# Editing an antibody Fv against a Bacteroidota DUF4287 domain-containing protein

Target sequence: MDKALKTMIDNMPKNTGKSLAEWKKLLEEKSFAKHSEGVKYLKTEHNVTHGFANTIVTLSKDQDNSSEDLIENQYNGK

Starting Fv: VH: QVQLVQSGAEVKKPGASVKVSCKASGYTFTDNNIHWVRQAPGQGLEWMGWISRSGEYTNYAQKFQGRVTMTRDTSISTAYMELSRLRSDDTAVYYCARKDIGDDDSDDGGFQYWGQGTLVTVSS VL: DIQMTQSPSSLSASVGDRVTITCRASQSVSSNVNWYQQKPGKAPKLLIYAASKLQSGVPSRFSGSGSGTDFTLTISSLQPEDFATYYCQQQEFLPWTFGQGTKVEIK

Predicted structure:
Amino acid sequence: MDKALKTMIDNMPKNTGKSLAEWKKLLEEKSFAKHSEGVKYLKTEHNVTHGFANTIVTLSKDQDNSSEDLIENQYNGK
Amino acid sequence: QVQLVQSGAEVKKPGASVKVSCKASGYTFTDNNIHWVRQAPGQGLEWMGWISRSGEYTNYAQKFQGRVTMTRDTSISTAYMELSRLRSDDTAVYYCARKDIGDDDSDDGGFQYWGQGTLVTVSS
Amino acid sequence: DIQMTQSPSSLSASVGDRVTITCRASQSVSSNVNWYQQKPGKAPKLLIYAASKLQSGVPSRFSGSGSGTDFTLTISSLQPEDFATYYCQQQEFLPWTFGQGTKVEIK
């Protein structure tokens, strides 16, 4: 796991109010079709900052995607 | 344009409660969270917490946990902040505020929109 | 809670002066710092967000810089309407916190 990503995950409760596991469970219940819809939901409903919102949505839909795609999406604010 | 209009000044005794309203116009009320920030006379700004756009979620600064309740009524585009068991050091101007969030903006904005403030005075 | 410490607490300056206000966070807040201007009896006005980005409608004489723990607001040429109190604010860690303010007064 990337050091920057691990730090972000470790800080997630303090920055966002919930752990990554809690966020993943919530997003599974909401079942957003698009990445941008999930990001907007977290930013507007839960006051999550953009970087954390993008990371949460990316990791909640984690599949057999390459690590490079995950890292690029996170750092490009997708 | 976007406006947040708050209820008028209040004078309260210690131990009472106050409920401040914040009526929104010029945007779709259910698109944004509402934050509450207070400022004691001659002092700086203090963030109190927020209520989510749906009203389903809240987050309160620990200092106010157990004394503050934030609610909203989407039918009249109004958010509320209620502070109970008032003390003299709760005397402050109370502001509602909204962040500016763009669809494709990768950066987080600050509090672009503020209500005019509501002075709450707590005195014996 | 993250403490935001502004320096100086107050300053006196003349129209046309370059003014620099600093804000130090008690731990890294990345670039999640905003700057506000407040005049007596008025709500704060957002000037700078994300440490260095100018809010729409704010004059270009205002600029911000910094990342991590040390942040600066600069007014390149002070104007009569700039005499006010300025606040930094972090939004990296809950609860969100403001600096104590810097009052800019006419010399």

The starting heavy chain covered target Lys43 to His50, including helical Thr44, Glu45 and His46 and loop residues Asn47 and Thr49. The light chain met Lys14 and Asn15 on another helix and also touched Asn47. Numbering is sequential along each chain rather than following an antibody scheme.

All structures and outcomes here were computed, and none was measured in an assay.

## 1. Heavy-chain W50N and D108K

Heavy-chain W50N with D108K was predicted to be unfavorable for binding. In CDR-H2, Trp50 had packed against target Glu45, His46 and Asn47. In CDR-H3, Asp108 had touched target Thr49 and His50, hydrogen-bonding to the latter's backbone. The variant had no reliable pose. Losing the broad indole surface may have hurt, but the edits were not separated.

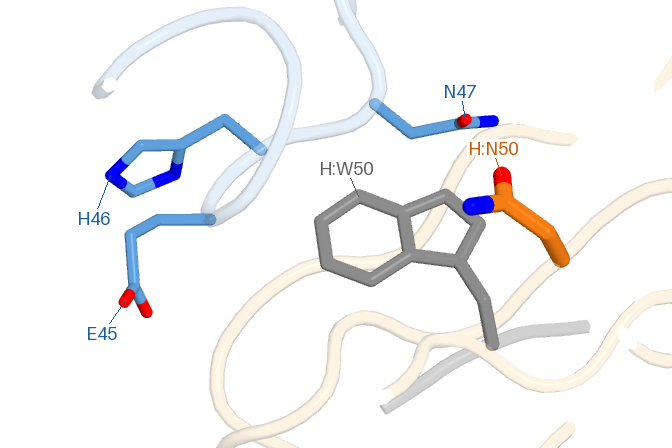
Heavy-chain W50N beside target Glu45, His46 and Asn47, with the old side chain gray, the new one orange and the target blue. In every panel, a dashed line is a polar contact in that particular model; the description keeps to bonds found in a majority of the models.

## 2. Heavy-chain S54Y

The heavy-chain S54Y mutant was expected to bind less avidly than the best design so far, still the starting Fv. Ser54 in CDR-H2 had hydrogen-bonded to target Glu45 through both its hydroxyl and its backbone. The mutant could not be placed confidently. Tyrosine probably held its hydroxyl too far out to reproduce that compact grip.

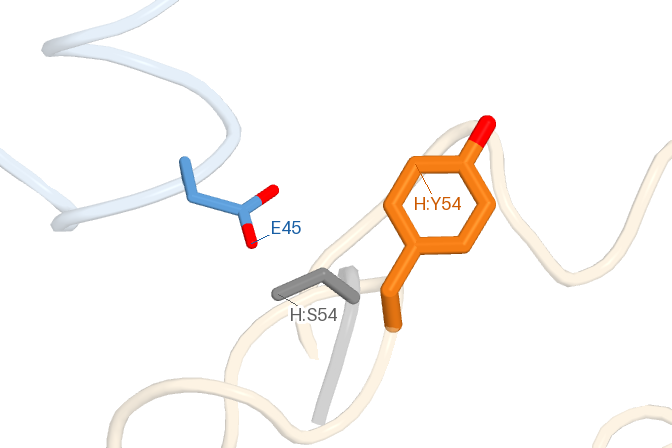
Heavy-chain S54Y beside target Glu45.

## 3. Heavy-chain S52R and D108K, light-chain F93W

Heavy-chain S52R and D108K were combined with light-chain F93W, and predicted binding declined. Ser52 had hydrogen-bonded to target Glu45, Asp108 had met target Thr49 and His50, and Phe93 in CDR-L3 had rested on target Lys14 and Asn15. No dependable pose emerged. All three replacements were larger, so crowding was plausible, though no single edit could be blamed.

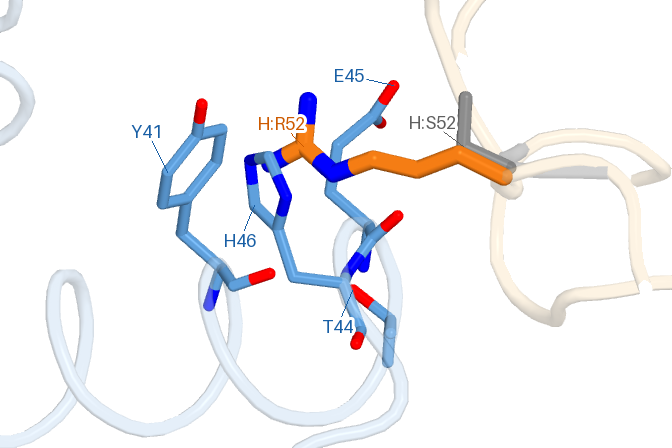
Heavy-chain S52R, laid onto the earlier design's pose, near target Tyr41, Thr44, Glu45 and His46.

## 4. Heavy-chain R53S

Heavy-chain R53S was predicted to be roughly neutral for binding. Arg53 in CDR-H2 had formed a salt bridge with target Glu45 and a hydrogen bond with Thr44. Serine hydrogen-bonded to Glu45 and the Thr44 backbone instead. Elsewhere, heavy-chain Gly102 and Asp107 engaged target Lys43, while heavy-chain Asn33 lost its bond to Thr44. These exchanges apparently balanced, and the edit was not kept.

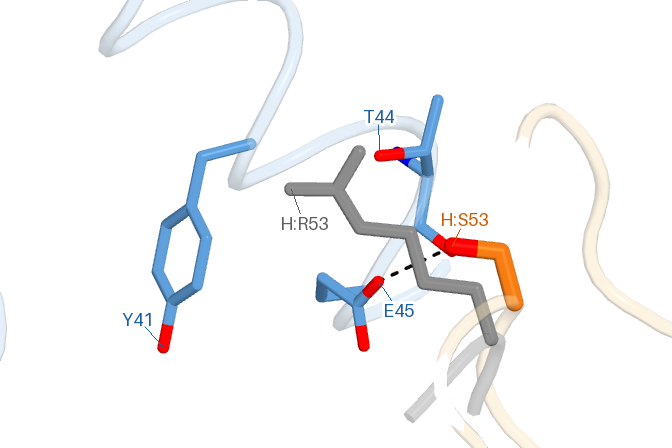
Heavy-chain R53S near target Tyr41, Thr44 and Glu45.

## 5. Heavy-chain N33Q

The heavy-chain N33Q mutant was expected to bind less avidly than the starting Fv. Asn33 in CDR-H1 had packed on target Thr44 and Glu45 and hydrogen-bonded to the Thr44 backbone. The mutant's placement was uncertain. Glutamine retained the amide, so its extra methylene may have been too much for the space.

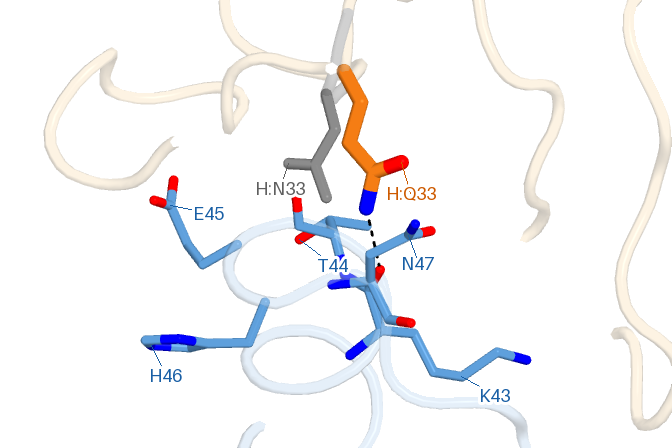
Heavy-chain N33Q beside target Lys43 to Asn47.

## 6. Heavy-chain Y57T and I101A

Heavy-chain Y57T and I101A were made together, and the computed outcome for binding was a decline. Tyr57 in CDR-H2 had lain against target Glu45 and His46, and Ile101 in CDR-H3 against target Lys43 and Thr44. No trustworthy pose resulted. Both edits shrank packing side chains, probably reducing the surface buried against this helix.

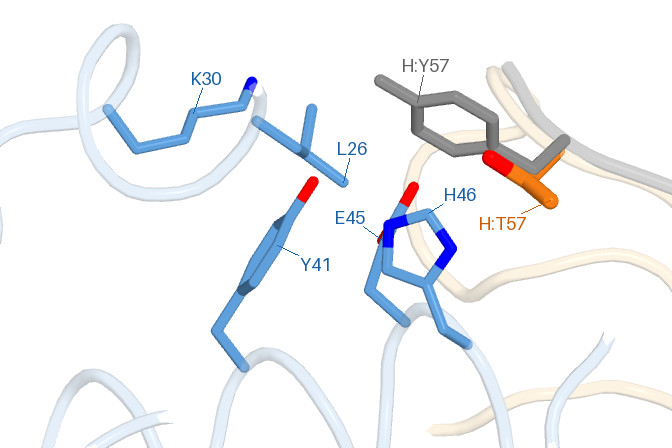
Heavy-chain Y57T near target Leu26, Lys30, Tyr41, Glu45 and His46.

## 7. Heavy-chain D108S, light-chain F93R

Heavy-chain D108S with light-chain F93R was modelled as unfavorable for binding. Serine shortened the residue that had reached target Thr49 and His50, while arginine put a positive charge where phenylalanine had packed on target Lys14. Repulsion was one possible cause, but the pose was too uncertain to tell.

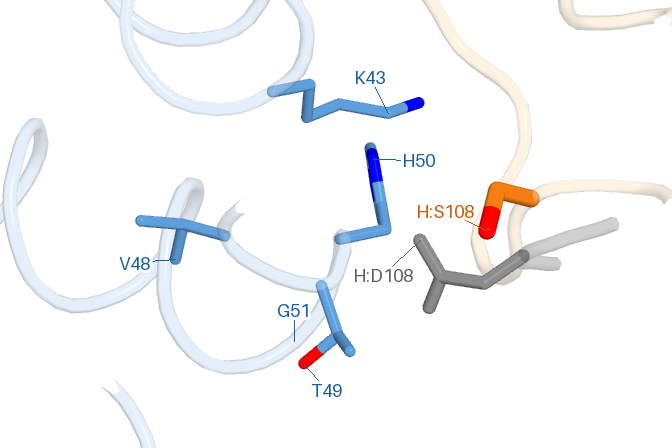
Heavy-chain D108S near target Lys43 and Val48 to Gly51.

## 8. Heavy-chain R53Q and D108Q, light-chain L94P

The mutant carrying heavy-chain R53Q and D108Q and light-chain L94P was expected to bind less avidly than the starting Fv, and it had no convincing pose. The glutamines removed charges beside target Glu45 and His50. Leu94 in CDR-L3 had shared a backbone hydrogen bond with target Lys14, and proline lacks a backbone NH. That made L94P a reasonable but untested suspect.

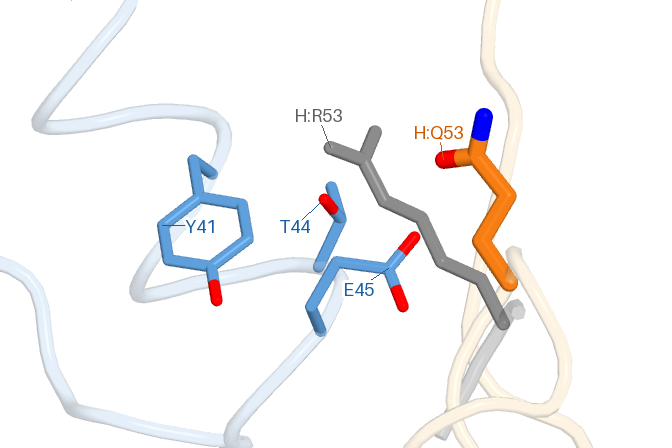
Heavy-chain R53Q near target Tyr41, Thr44 and Glu45.

## 9. Heavy-chain S54N

Heavy-chain S54N was introduced, and predicted binding declined. Asparagine could in principle have replaced serine's hydrogen bonds to target Glu45, yet no reliable pose was found. Together with S54Y, this suggested that the position needed serine's short reach as well as its polarity.

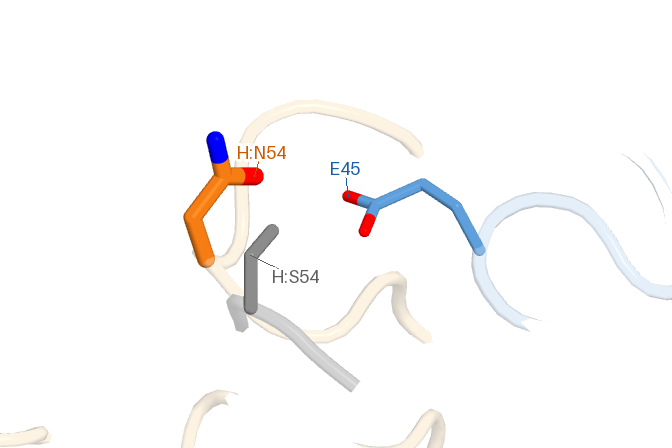
Heavy-chain S54N beside target Glu45.

## 10. Heavy-chain D105S and D107T

Heavy-chain D105S with D107T was predicted to be favorable for binding. Asp105 had only grazed target Lys43 and His50, whereas Ser105 hydrogen-bonded to both through its backbone. Position 107 made no lasting contact either way. Heavy-chain Asn33 traded its Thr44 bond for packing on target Asn47, and heavy-chain Ile101 left Thr44. Removing two charges from the very acidic CDR-H3 may have let it settle closer. Both edits were carried forward.

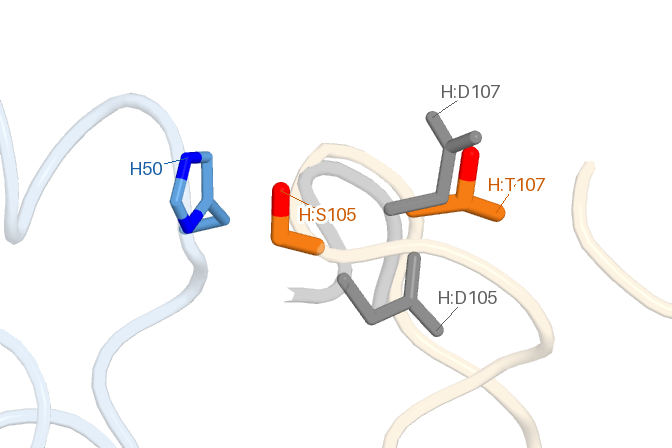
Heavy-chain D105S and D107T near target His50.

## 11. Heavy-chain K99Q, S105P and D108K

The heavy-chain K99Q, S105P and D108K mutant was expected to bind more avidly than the best design so far, from step 10. Lys99 had merely brushed target Asn47, but Gln99 hydrogen-bonded to it. Pro105 gave up serine's bond to target Lys43, packed on His50 and bonded to its backbone, perhaps while stiffening CDR-H3. Lys108 dropped aspartate's bond to His50, lay along target Asn47 and Thr49, and reached the Asn15 backbone. A few contacts were lost elsewhere, including heavy-chain Ser54's backbone bond to Glu45.

All three edits were kept, with no way to divide the credit. D108K had also appeared in steps 1 and 3, so those declines did not show that lysine was inherently unsuitable.

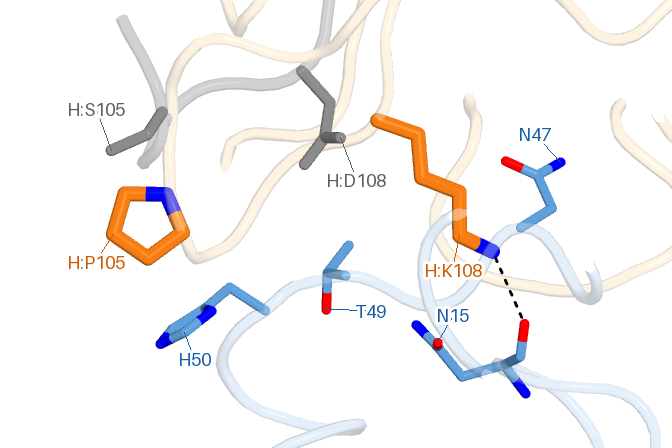
Heavy-chain D108K and S105P, with the old binder laid onto the new pose, near target Asn15, Asn47, Thr49 and His50.

## 12. Light-chain S30F

Light-chain S30F was added, and the computed outcome for binding was an improvement. Ser30 in CDR-L1 had made no consistent contact. Phenylalanine packed on target Tyr75, and light-chain Glu92 gained a hydrogen bond to the same tyrosine. The ring apparently widened the interface by covering an aromatic surface beyond serine's reach. The edit was kept.

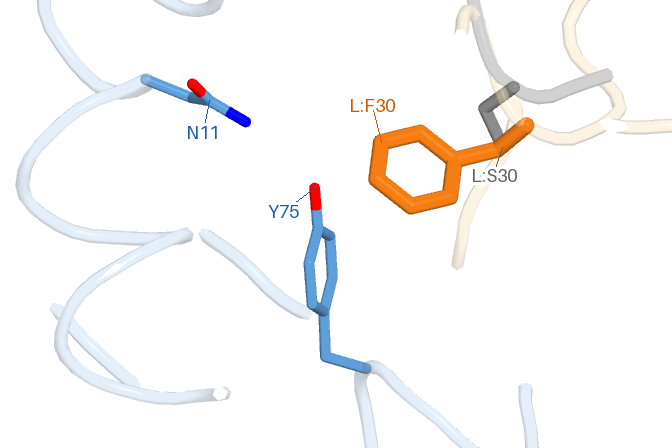
Light-chain S30F near target Asn11 and Tyr75.

## 13. Heavy-chain T58N and F111L

Heavy-chain T58N with F111L was predicted to be strongly unfavorable for binding, relative to the step 12 design. Neither position, in CDR-H2 and CDR-H3 respectively, held a steady target contact before or after. Yet heavy-chain Pro105 lost its backbone bonds to target His50 and Gly51, and Lys108 lost its bond to target Asn15. Heavy-chain Ser52 and Ser54 gained contacts with Glu45, which evidently did not compensate.

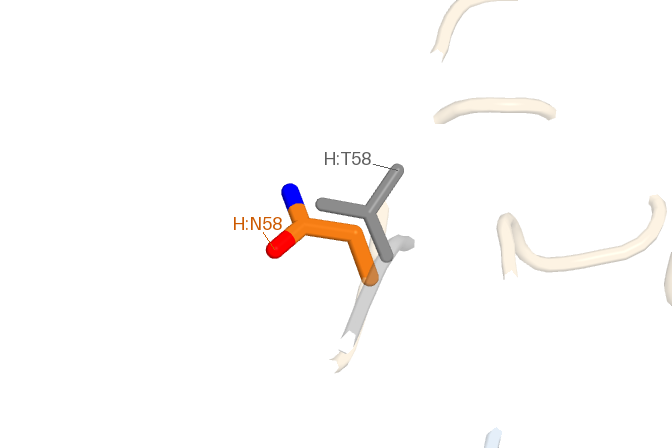
Heavy-chain T58N, with no target residue close enough to draw.

## 14. Heavy-chain F111L, light-chain S31Y and K53R

The mutant with heavy-chain F111L and light-chain S31Y and K53R was expected to bind far less avidly than the best design so far. None of the original residues, in CDR-H3, CDR-L1 and CDR-L2, had touched the target consistently, and the variant could not be placed reliably. Direct contacts did not explain the result, although F111L was shared with step 13.

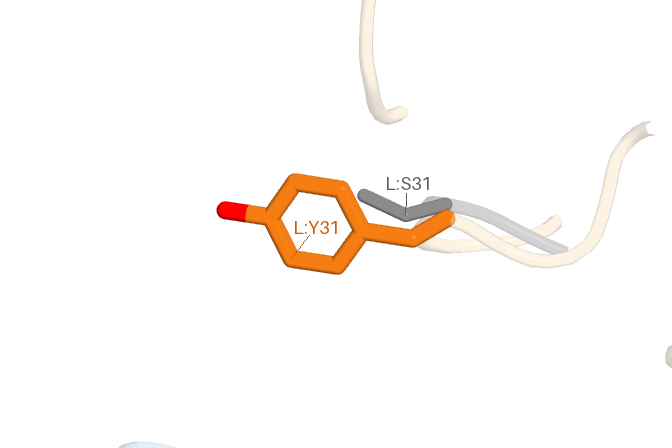
Light-chain S31Y, laid onto the earlier design's pose, with no target residue close enough to draw.

## 15. Heavy-chain F111L

Heavy-chain F111L was made alone, and predicted binding declined sharply. Neither residue steadily contacted the target, but heavy-chain Pro105 again lost its hold on target His50 and Gly51, while Ser52 and Arg53 gained contacts with Glu45. Phe111 probably supported the base of CDR-H3, where leucine's smaller volume could let the loop shift. This edit was enough to account for the declines in steps 13 and 14.

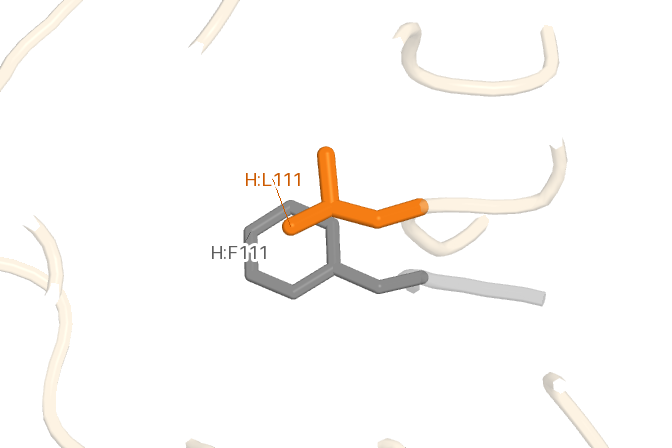
Heavy-chain F111L, with no target residue close enough to draw.

## The best design

The step 12 design was best overall, carrying heavy-chain K99Q, D105P, D107T and D108K and light-chain S30F. It was predicted to bind far better than the starting Fv, although its modelled interface was only moderately confident.

Final Fv: VH: QVQLVQSGAEVKKPGASVKVSCKASGYTFTDNNIHWVRQAPGQGLEWMGWISRSGEYTNYAQKFQGRVTMTRDTSISTAYMELSRLRSDDTAVYYCARQDIGDDPSTKGGFQYWGQGTLVTVSS VL: DIQMTQSPSSLSASVGDRVTITCRASQSVFSNVNWYQQKPGKAPKLLIYAASKLQSGVPSRFSGSGSGTDFTLTISSLQPEDFATYYCQQQEFLPWTFGQGTKVEIK

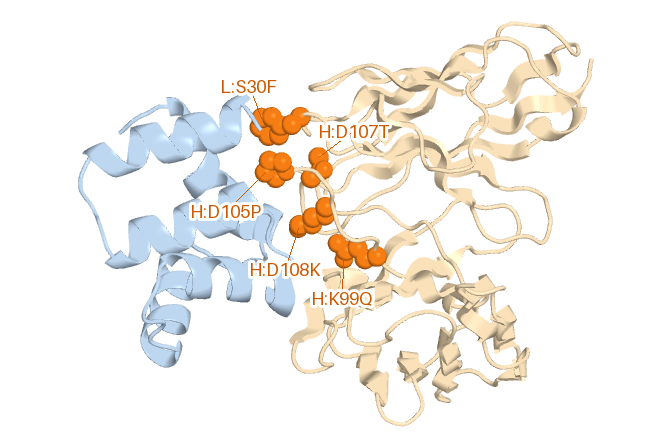
The whole final complex, with the target pale blue, the binder pale orange and side chains that differ from the start as orange spheres.

## What the predictions favored

Around target Glu45 and His46, the predictions favored aromatic packing from heavy-chain Trp50 and Tyr57 and a short hydrogen-bond donor at Ser54. At target Asn47 to Gly51, they favored a less acidic CDR-H3 combining an amide at 99, proline at 105 and a long lysine at 108. On the light chain, Glu92, Phe93 and the Leu94 backbone held target Asn11, Lys14 and Asn15, while an aromatic ring at 30 reached Tyr75.

The clearest edits to avoid were enlarging heavy-chain Asn33 or Ser54 and replacing heavy-chain Phe111 with leucine, even though Phe111 made no steady target contact.